The target is the major tail protein of Christensenella, possibly just one domain of it.

Target sequence: MSAFGLMDMRFGKFKTDETEAAMPTYETPVSLGPSATANMTVTTATAEDYGDNVLQVKISEFVSAAIPAELNDCPKEALALVVGATYNAEKKEISYAGEDSAPFGGLSYIRTIKRKGSSATIYEAHFYTKVQGALGNENAQTKGSSITFQHATINFTAYPPLMPGGAWHDVAEFDTLAGAQAYINEKFTPTPGG

Starting antibody Fv, numbered sequentially along each chain: VH: QVQLVQSGAEVRKPGASVKVSCKASGDSFQYFPVSWVRQAPGQGLEWMGGILPVLREDNYAQAFQGRVTITANESTSTAYMELSSLRSEDTAIYYCARGGPKSIALAYWGAGTLVTVSS VL: DIQMTQSPSTLSASIGDRVTITCRASEGIDDYLAWYQQKPGKAPKLLIYKASTLQSGAPSRFSGSGSGTDFTLTISSLQPDDFATYYCQQLYSDVYTFGGGTKLEIK

The predicted pose of the binder on its target:
Amino acid sequence: MSAFGLMDMRFGKFKTDETEAAMPTYETPVSLGPSATANMTVTTATAEDYGDNVLQVKISEFVSAAIPAELNDCPKEALALVVGATYNAEKKEISYAGEDSAPFGGLSYIRTIKRKGSSATIYEAHFYTKVQGALGNENAQTKGSSITFQHATINFTAYPPLMPGGAWHDVAEFDTLAGAQAYINEKFTPTPGG
Amino acid sequence: QVQLVQSGAEVRKPGASVKVSCKASGDSFQYFPVSWVRQAPGQGLEWMGGILPVLREDNYAQAFQGRVTITANESTSTAYMELSSLRSEDTAIYYCARGGPKSIALAYWGAGTLVTVSS
Amino acid sequence: DIQMTQSPSTLSASIGDRVTITCRASEGIDDYLAWYQQKPGKAPKLLIYKASTLQSGAPSRFSGSGSGTDFTLTISSLQPDDFATYYCQQLYSDVYTFGGGTKLEIK
């Protein structure tokens, strides 16, 4: 799977425990840095029905998606939140413990597309309803006094929400980055009554 | 409110280079493309190139390919346009400009920077 | 690069006239076209984007129409403030070319 360039990746922890009665709600999302590269691989469960050695029905159901991401300039506090590590703001310290458990949350990012026939820039907003992140290999900074990792790797896994029929991934296109950002803001914090 | 503040007027000799700056204030600089547009005395508008700062994706009009370099510094919210191998016909006002939230059409403009190329 | 041809290059008109300025693209650009007004010594001002959408703060007497290759800017009743130079710009390709301009003068 080819990696693709992303901007404005955000993670918003679930506000309350998920139930089958409603779609998740989110705490105020944190920025994972201005840009990233990632890819996405979907896993499905398939069932096929054959008659006379010819495929009659093929059913595929979404199970999960893997989204390995390399983040640029990810703040230490945001990284800790995503992977379930402890961040001490006064010491500017991240502590990784063996019993850490990554929280569920929403993940968003914006992809730019330049289509050959049009050459117009399209901003494709992506929202994943339920993800969990884990530290990846090889991109932790070995040196730096800043609170921002220059090349952090997080391996996100996207899941279907508990609510039956709930969307796991929303995609929308916009002519402007600000329009895509407004769409993502609404996904994390829907306007009441609307 | 978005404001684009450009560096001051420049005088150069033919063959030299010039670098003009455009400092943005207001909302998130890194997420908005910045365009550079010039206008020679008595002439029309000429789009030179632009950059999306967050991805460092720059592009240029064919007429300026190889002579213009557009860069951005996210930490200072400043875009730069450098034009090399200056000729007298490069005497112009150079504007930076940016789109708004609803369209990439150029809703915000700097006041312009006069560059004079004379021997 | 997509070429944008404006006509006329100069237009003389009187206060109260209905004025039409045209812009033609060298290839189809759908509705990715903007119109700008520029007065001497000042930066251009966006009037119309997406061919026909009036920019916030622009006077309602300005309207735009067209799609594909042929576009029109119309001023329904010319006012003294409207004597300026007008430019179209395509935003379809990643090289955002301008038209040559139309200077609108008092008759």

Every structure described here, and every gain, loss or lack of change in binding, is a computational estimate rather than a measurement.

The first design combined heavy-chain Y31R + light-chain Y92L, and the model expected greatly diminished binding relative to the starting antibody. Heavy-chain Y31, in CDR-H1, had rested against M7, D8 and L177 of the target. Light-chain Y92, in CDR-L3, had lain against target S118 and shared a backbone hydrogen bond with A120. The variant could not be placed reliably on the target, so its new contacts were unknown. Giving up aromatic rings at separate parts of the interface may have been costly, but neither substitution could be blamed individually.

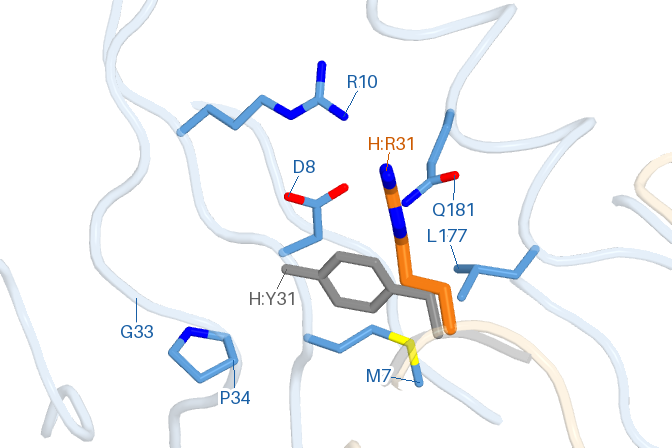
Heavy-chain Y31R is overlaid on the earlier pose near target M7, D8, R10 and L177, with the old side chain gray, the new one orange and target residues blue. Dashes in these pictures mark polar contacts in a single prediction; the text goes by what most predictions agree on, which may be fewer bonds.

From what the model said, heavy-chain I104L + light-chain D94Y likely weakened binding severely. Heavy-chain I104, in CDR-H3, had only grazed target D175 and T176, while light-chain D94, in CDR-L3, had brushed K114 and S119. No dependable pose emerged for the variant, and such faint original contacts did not explain so large a loss. Leucine branches differently from isoleucine, and tyrosine is much bulkier than aspartate, so either might have disturbed its loop.

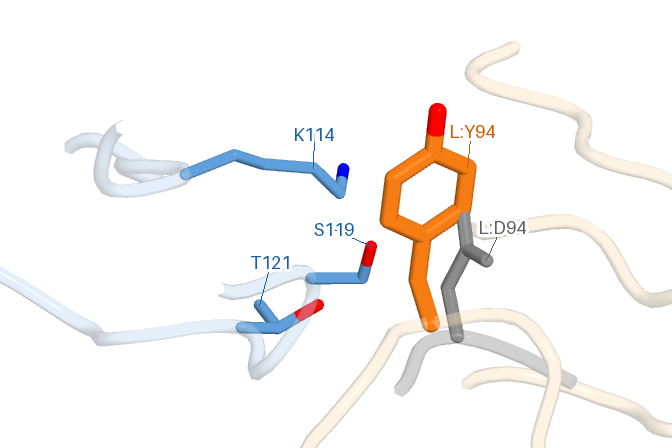
Light-chain D94Y is shown with target K114, S119 and T121.

Against the starting antibody, light-chain Y32H was predicted to make a much poorer binder. This CDR-L1 tyrosine had both leaned on target D175 and formed a hydrogen bond with it. With histidine, the model found no convincing arrangement of the complex. Histidine can also donate a hydrogen bond, but it is shorter and offers a smaller ring, so it probably could not reproduce the tyrosine's reach and packing.

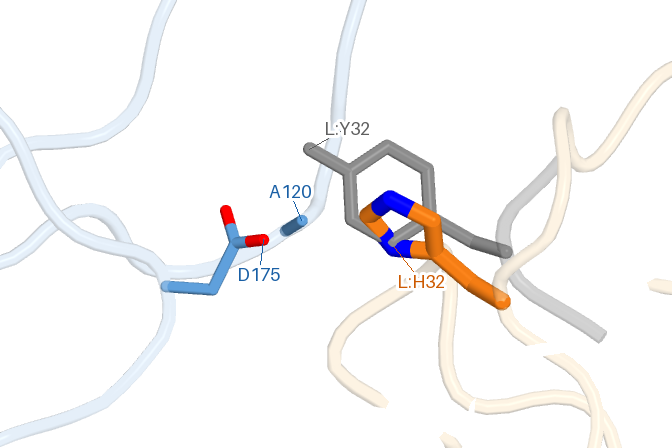
Light-chain Y32H is shown with target A120 and D175.

The variant heavy-chain Y31N + P33V had lower predicted affinity than the starting antibody. Asparagine replaced the ring that had covered target M7, D8 and L177, and valine replaced a CDR-H1 proline that had scarcely reached target Y123. The resulting pose was too uncertain to interpret. Both designs lacking heavy-chain Y31 had now lost ground, which suggested a need for its aromatic surface, although each had carried another substitution. The starting antibody remained the current lead.

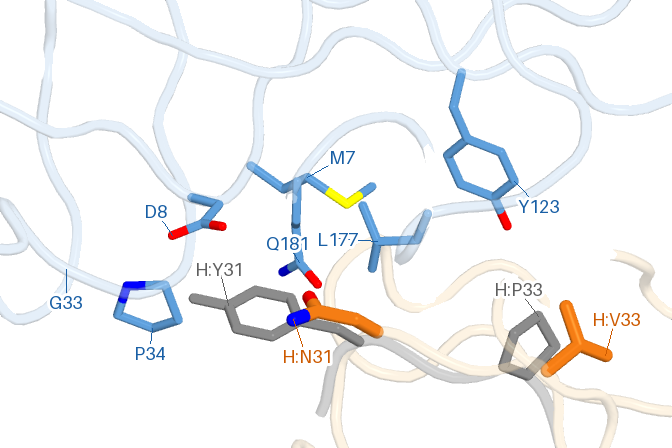
Heavy-chain Y31N + P33V is overlaid on the earlier pose near target M7, D8, Y123 and L177.

Given heavy-chain V54Y + P101L, the model expected greatly improved binding. In CDR-H2, V54 had sat against target M7, P34 and S35. Tyrosine instead lay against D8 and L177 and formed a hydrogen bond with D8, a natural fit for a nonpolar ring tipped with a hydroxyl. In CDR-H3, leucine kept the backbone hydrogen bond that proline had made to target T176 and added hydrophobic contact with A178.

Other residues adjusted too. Heavy-chain Y31 left target M7, met A178 and Q181, and gained a hydrogen bond to R10, while light-chain Y32 lost its hydrogen bond to D175. Fuller coverage of the target helix containing L177 and A178 plausibly drove the gain, though the credit could not be divided between the substitutions. Both were carried forward in the current lead.

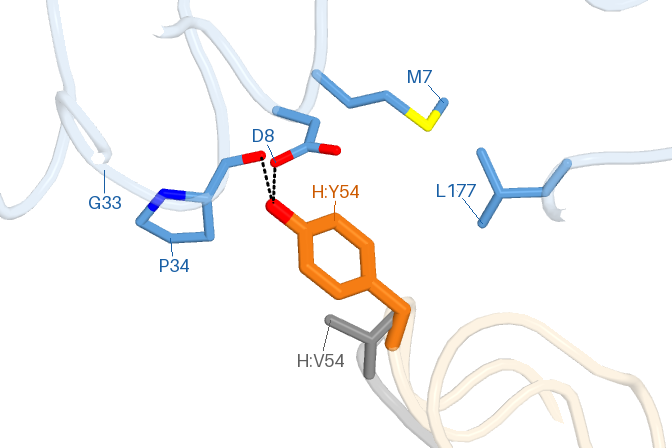
Heavy-chain V54Y is shown with the old binder overlaid on the new pose, near target M7, D8, P34 and L177.

According to the model, light-chain D30Y + Y92R likely diminished binding. D30, in CDR-L1, had made no consistent contact with the target, and tyrosine there only skimmed K116. Arginine at 92 preserved what the tyrosine had been doing in the current lead: contact with target S118 and hydrogen bonds to the backbones of G117 and A120. The contacts therefore did not account for the decline. One possibility was electrostatic, since the pair made the light chain more positive beside a target loop containing K114, R115 and K116.

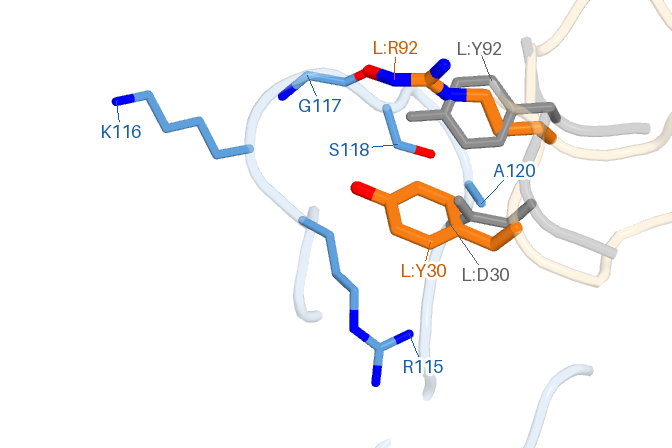
Light-chain D30Y + Y92R is shown with target R115, K116, G117, S118 and A120.

Compared with the current lead, heavy-chain L101D + light-chain L91Y was predicted to bind far more weakly. Aspartate retained the backbone hydrogen bond to target T176 but gave up leucine's contact with A178. Light-chain position 91, in CDR-L3, did not steadily touch the target with either side chain. A salt bridge appeared between light-chain D94 and target K114, yet did not rescue the design. Putting a charge where a hydrophobic group had met the helix was a plausible cause, although the larger residue at 91 might also have strained the antibody.

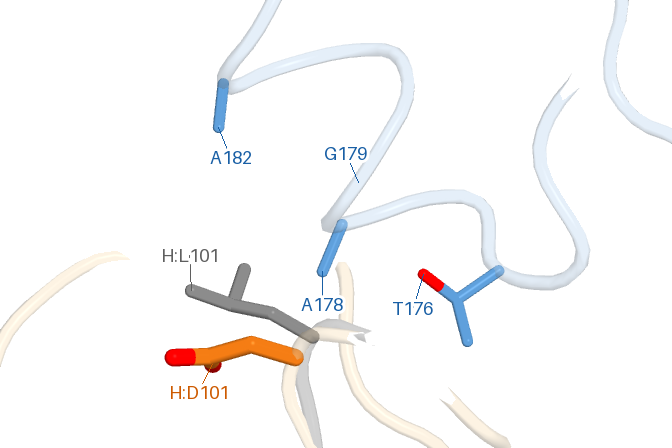
Heavy-chain L101D is shown with target T176, A178, G179 and A182.

For the variant heavy-chain I104F, computed affinity fell far below that of the current lead. Isoleucine had made only glancing contact with target D175 and T176, and with phenylalanine the binding geometry could not be established. Because this substitution came alone, it showed that a residue on the margin of the interface could still matter greatly. The rigid ring may have crowded the site or reshaped CDR-H3.

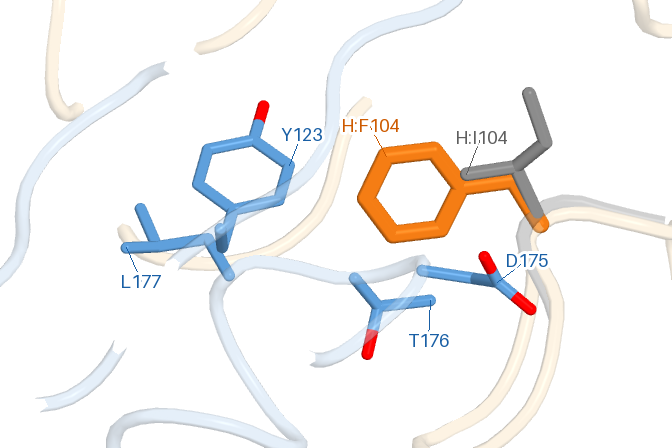
Heavy-chain I104F is overlaid on the earlier pose near target Y123, D175, T176 and L177.

With heavy-chain P33I, the model expected improved binding. Neither the proline in the current lead nor the new isoleucine touched the target consistently, so direct contacts offered no explanation. Isoleucine may have supported CDR-H1 in a way that better presented the neighboring Y31 and F32. The similar valine had appeared in a weaker design, but that one had also lacked heavy-chain Y31. P33I became part of the current lead.

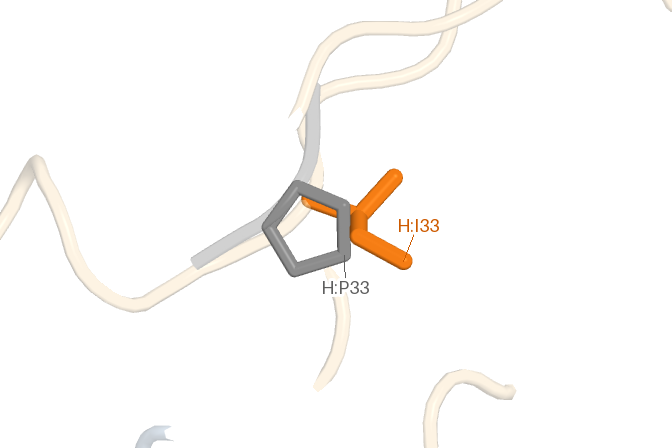
Heavy-chain P33I is shown with no target residue close enough to be drawn.

By the model's estimate, heavy-chain I104P + light-chain D94K likely enhanced binding. Proline grazed target D175 and T176 just as isoleucine had, and light-chain position 94 traded a faint contact with K114 for one with T121. The clearer changes lay elsewhere. Light-chain Y32 recovered its hydrogen bond to target D175, and light-chain Y92 settled against A120 while losing its backbone hydrogen bond to that residue.

A compact, rigid proline might have steadied CDR-H3 where leucine and phenylalanine did not fit, but the lysine could equally have contributed. Both substitutions joined the current lead.

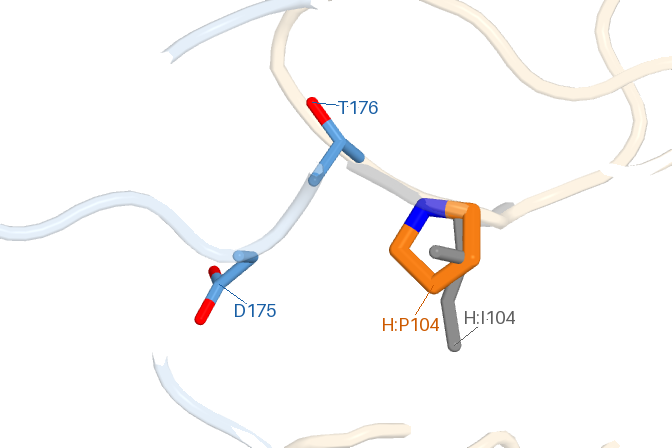
Heavy-chain I104P is shown with target D175 and T176.

Against the current lead, light-chain K50Y + Y92T was predicted to leave a poorer binder. K50, in CDR-L2, had formed a salt bridge with target D175. Tyrosine still touched and hydrogen-bonded to that aspartate but could not pair with its charge. Light-chain Y92 had stretched across target S118, S119 and A120, with a hydrogen bond to the S119 backbone, whereas threonine made just a backbone hydrogen bond with A120. Heavy-chain Y54 also lost its bond to the backbone of target D8. Either the missing charge pair or the reduced loop coverage could have caused the decline.

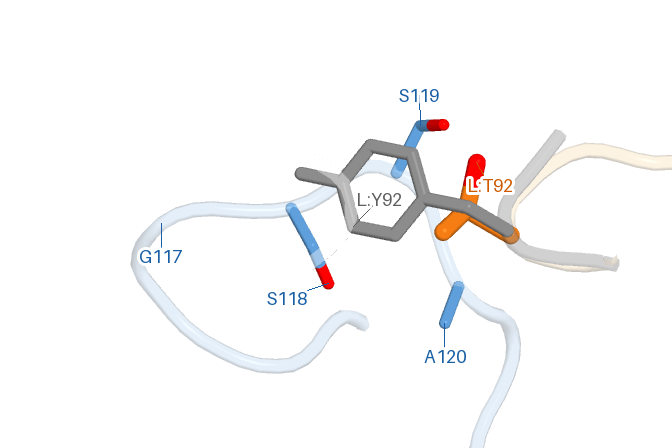
Light-chain Y92T is shown with target G117, S118, S119 and A120.

The variant heavy-chain F32M + light-chain Y32N showed a steep drop in predicted affinity. In CDR-H1, methionine rested on target A178 as phenylalanine had. In the light chain, tyrosine had spanned target A120 and D175 and hydrogen-bonded to the latter, while the short asparagine barely reached A120. Added contact between heavy-chain L101 and target A182 did not compensate. Together with the earlier histidine result, this pointed to light-chain Y32 as the likelier source of the loss.

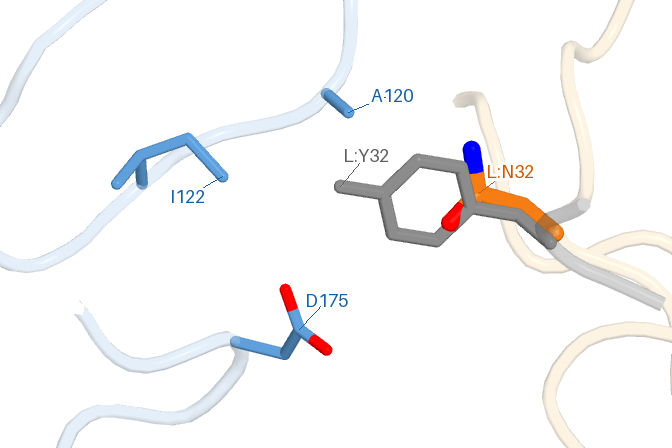
Light-chain Y32N is shown with target A120, I122 and D175.

Given heavy-chain S103L, the model anticipated diminished binding. This CDR-H3 serine had lightly touched target T176, and leucine pressed against D175 instead. Closer contact was evidently not enough. A nonpolar side chain can shield a carboxylate from water without supplying a hydrogen bond in return, which may have made leucine a poor neighbor for D175.

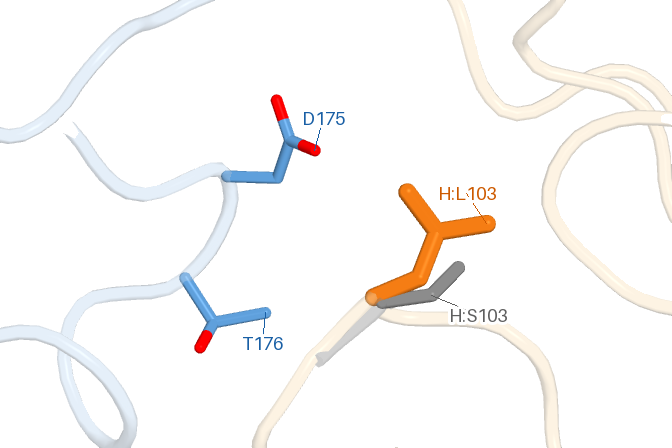
Heavy-chain S103L is shown with target D175 and T176.

From what the model said, heavy-chain Y54D likely weakened binding sharply. Tyrosine had lain against target D8 and L177, hydrogen-bonding to both the side chain and the backbone of D8. The aspartate variant yielded no trustworthy pose. It removed the ring and presumably brought a negative charge close to the acidic D8, a problem that neither tyrosine nor the original valine had posed.

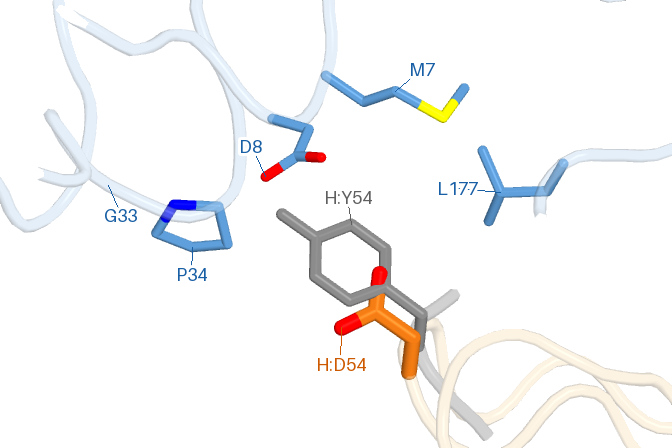
Heavy-chain Y54D is overlaid on the earlier pose near target M7, D8, P34 and L177.

Relative to the current lead, heavy-chain K102Y was predicted to leave binding about the same. The CDR-H3 lysine had only brushed target D175 and T176, whereas tyrosine lay against F174 and G179. Heavy-chain L101 also gained contact with target G179 and A182, including a backbone hydrogen bond with G179. These additions brought no clear benefit, perhaps because they were offset by losing a positive charge near D175. The substitution was not kept.

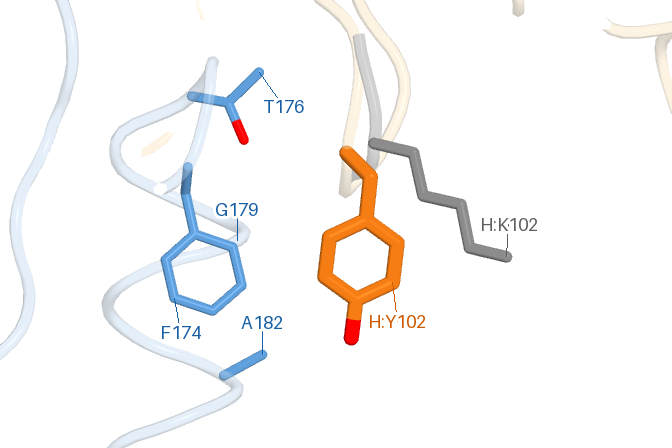
Heavy-chain K102Y is shown with target F174, T176, G179 and A182.

The best design overall carried heavy-chain P33I + V54Y + P101L + I104P and light-chain D94K. It had a confidently modelled interface and was predicted to bind far better than the starting antibody.

Final sequence: VH: QVQLVQSGAEVRKPGASVKVSCKASGDSFQYFIVSWVRQAPGQGLEWMGGILPYLREDNYAQAFQGRVTITANESTSTAYMELSSLRSEDTAIYYCARGGLKSPALAYWGAGTLVTVSS VL: DIQMTQSPSTLSASIGDRVTITCRASEGIDDYLAWYQQKPGKAPKLLIYKASTLQSGAPSRFSGSGSGTDFTLTISSLQPDDFATYYCQQLYSKVYTFGGGTKLEIK

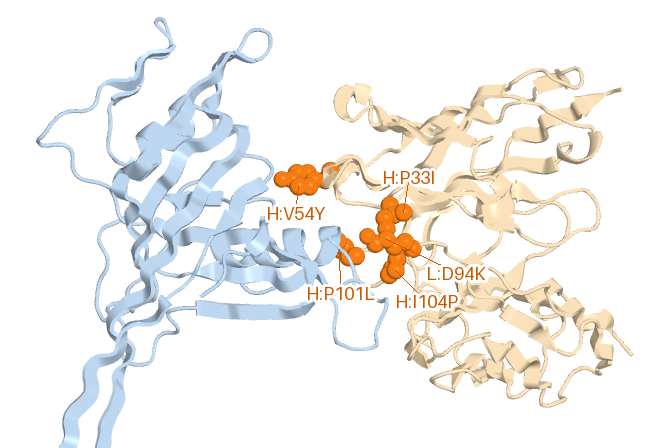
The final complex is shown with the target pale blue, the binder pale orange and the side chains that differ from the start as orange spheres.

Overall, the predictions favored aromatic and hydrophobic coverage of the target helix around L177 and A178, supplied by heavy-chain Y31, F32, L52, Y54 and L101, with L55 on nearby M7. The tyrosines added hydrogen bonds, Y31 to target R10 and Y54 to D8, while the backbone at heavy-chain 101 held T176. On the light chain, the preferred partners for target D175 were a tyrosine at 32 and a positive lysine at 50, with Y92 lying along the target's S118 to A120 loop. At the margins, the model favored isoleucine at heavy-chain 33 and the pairing of heavy-chain P104 with light-chain K94.

The predictions argued against replacing the interface tyrosines, placing aspartate at heavy-chain 54 or 101, putting a bulky ring at heavy-chain 104, or crowding target D175 with a purely nonpolar side chain. Extra contacts alone did not reliably improve predicted binding, and their chemistry appeared to matter more than their number.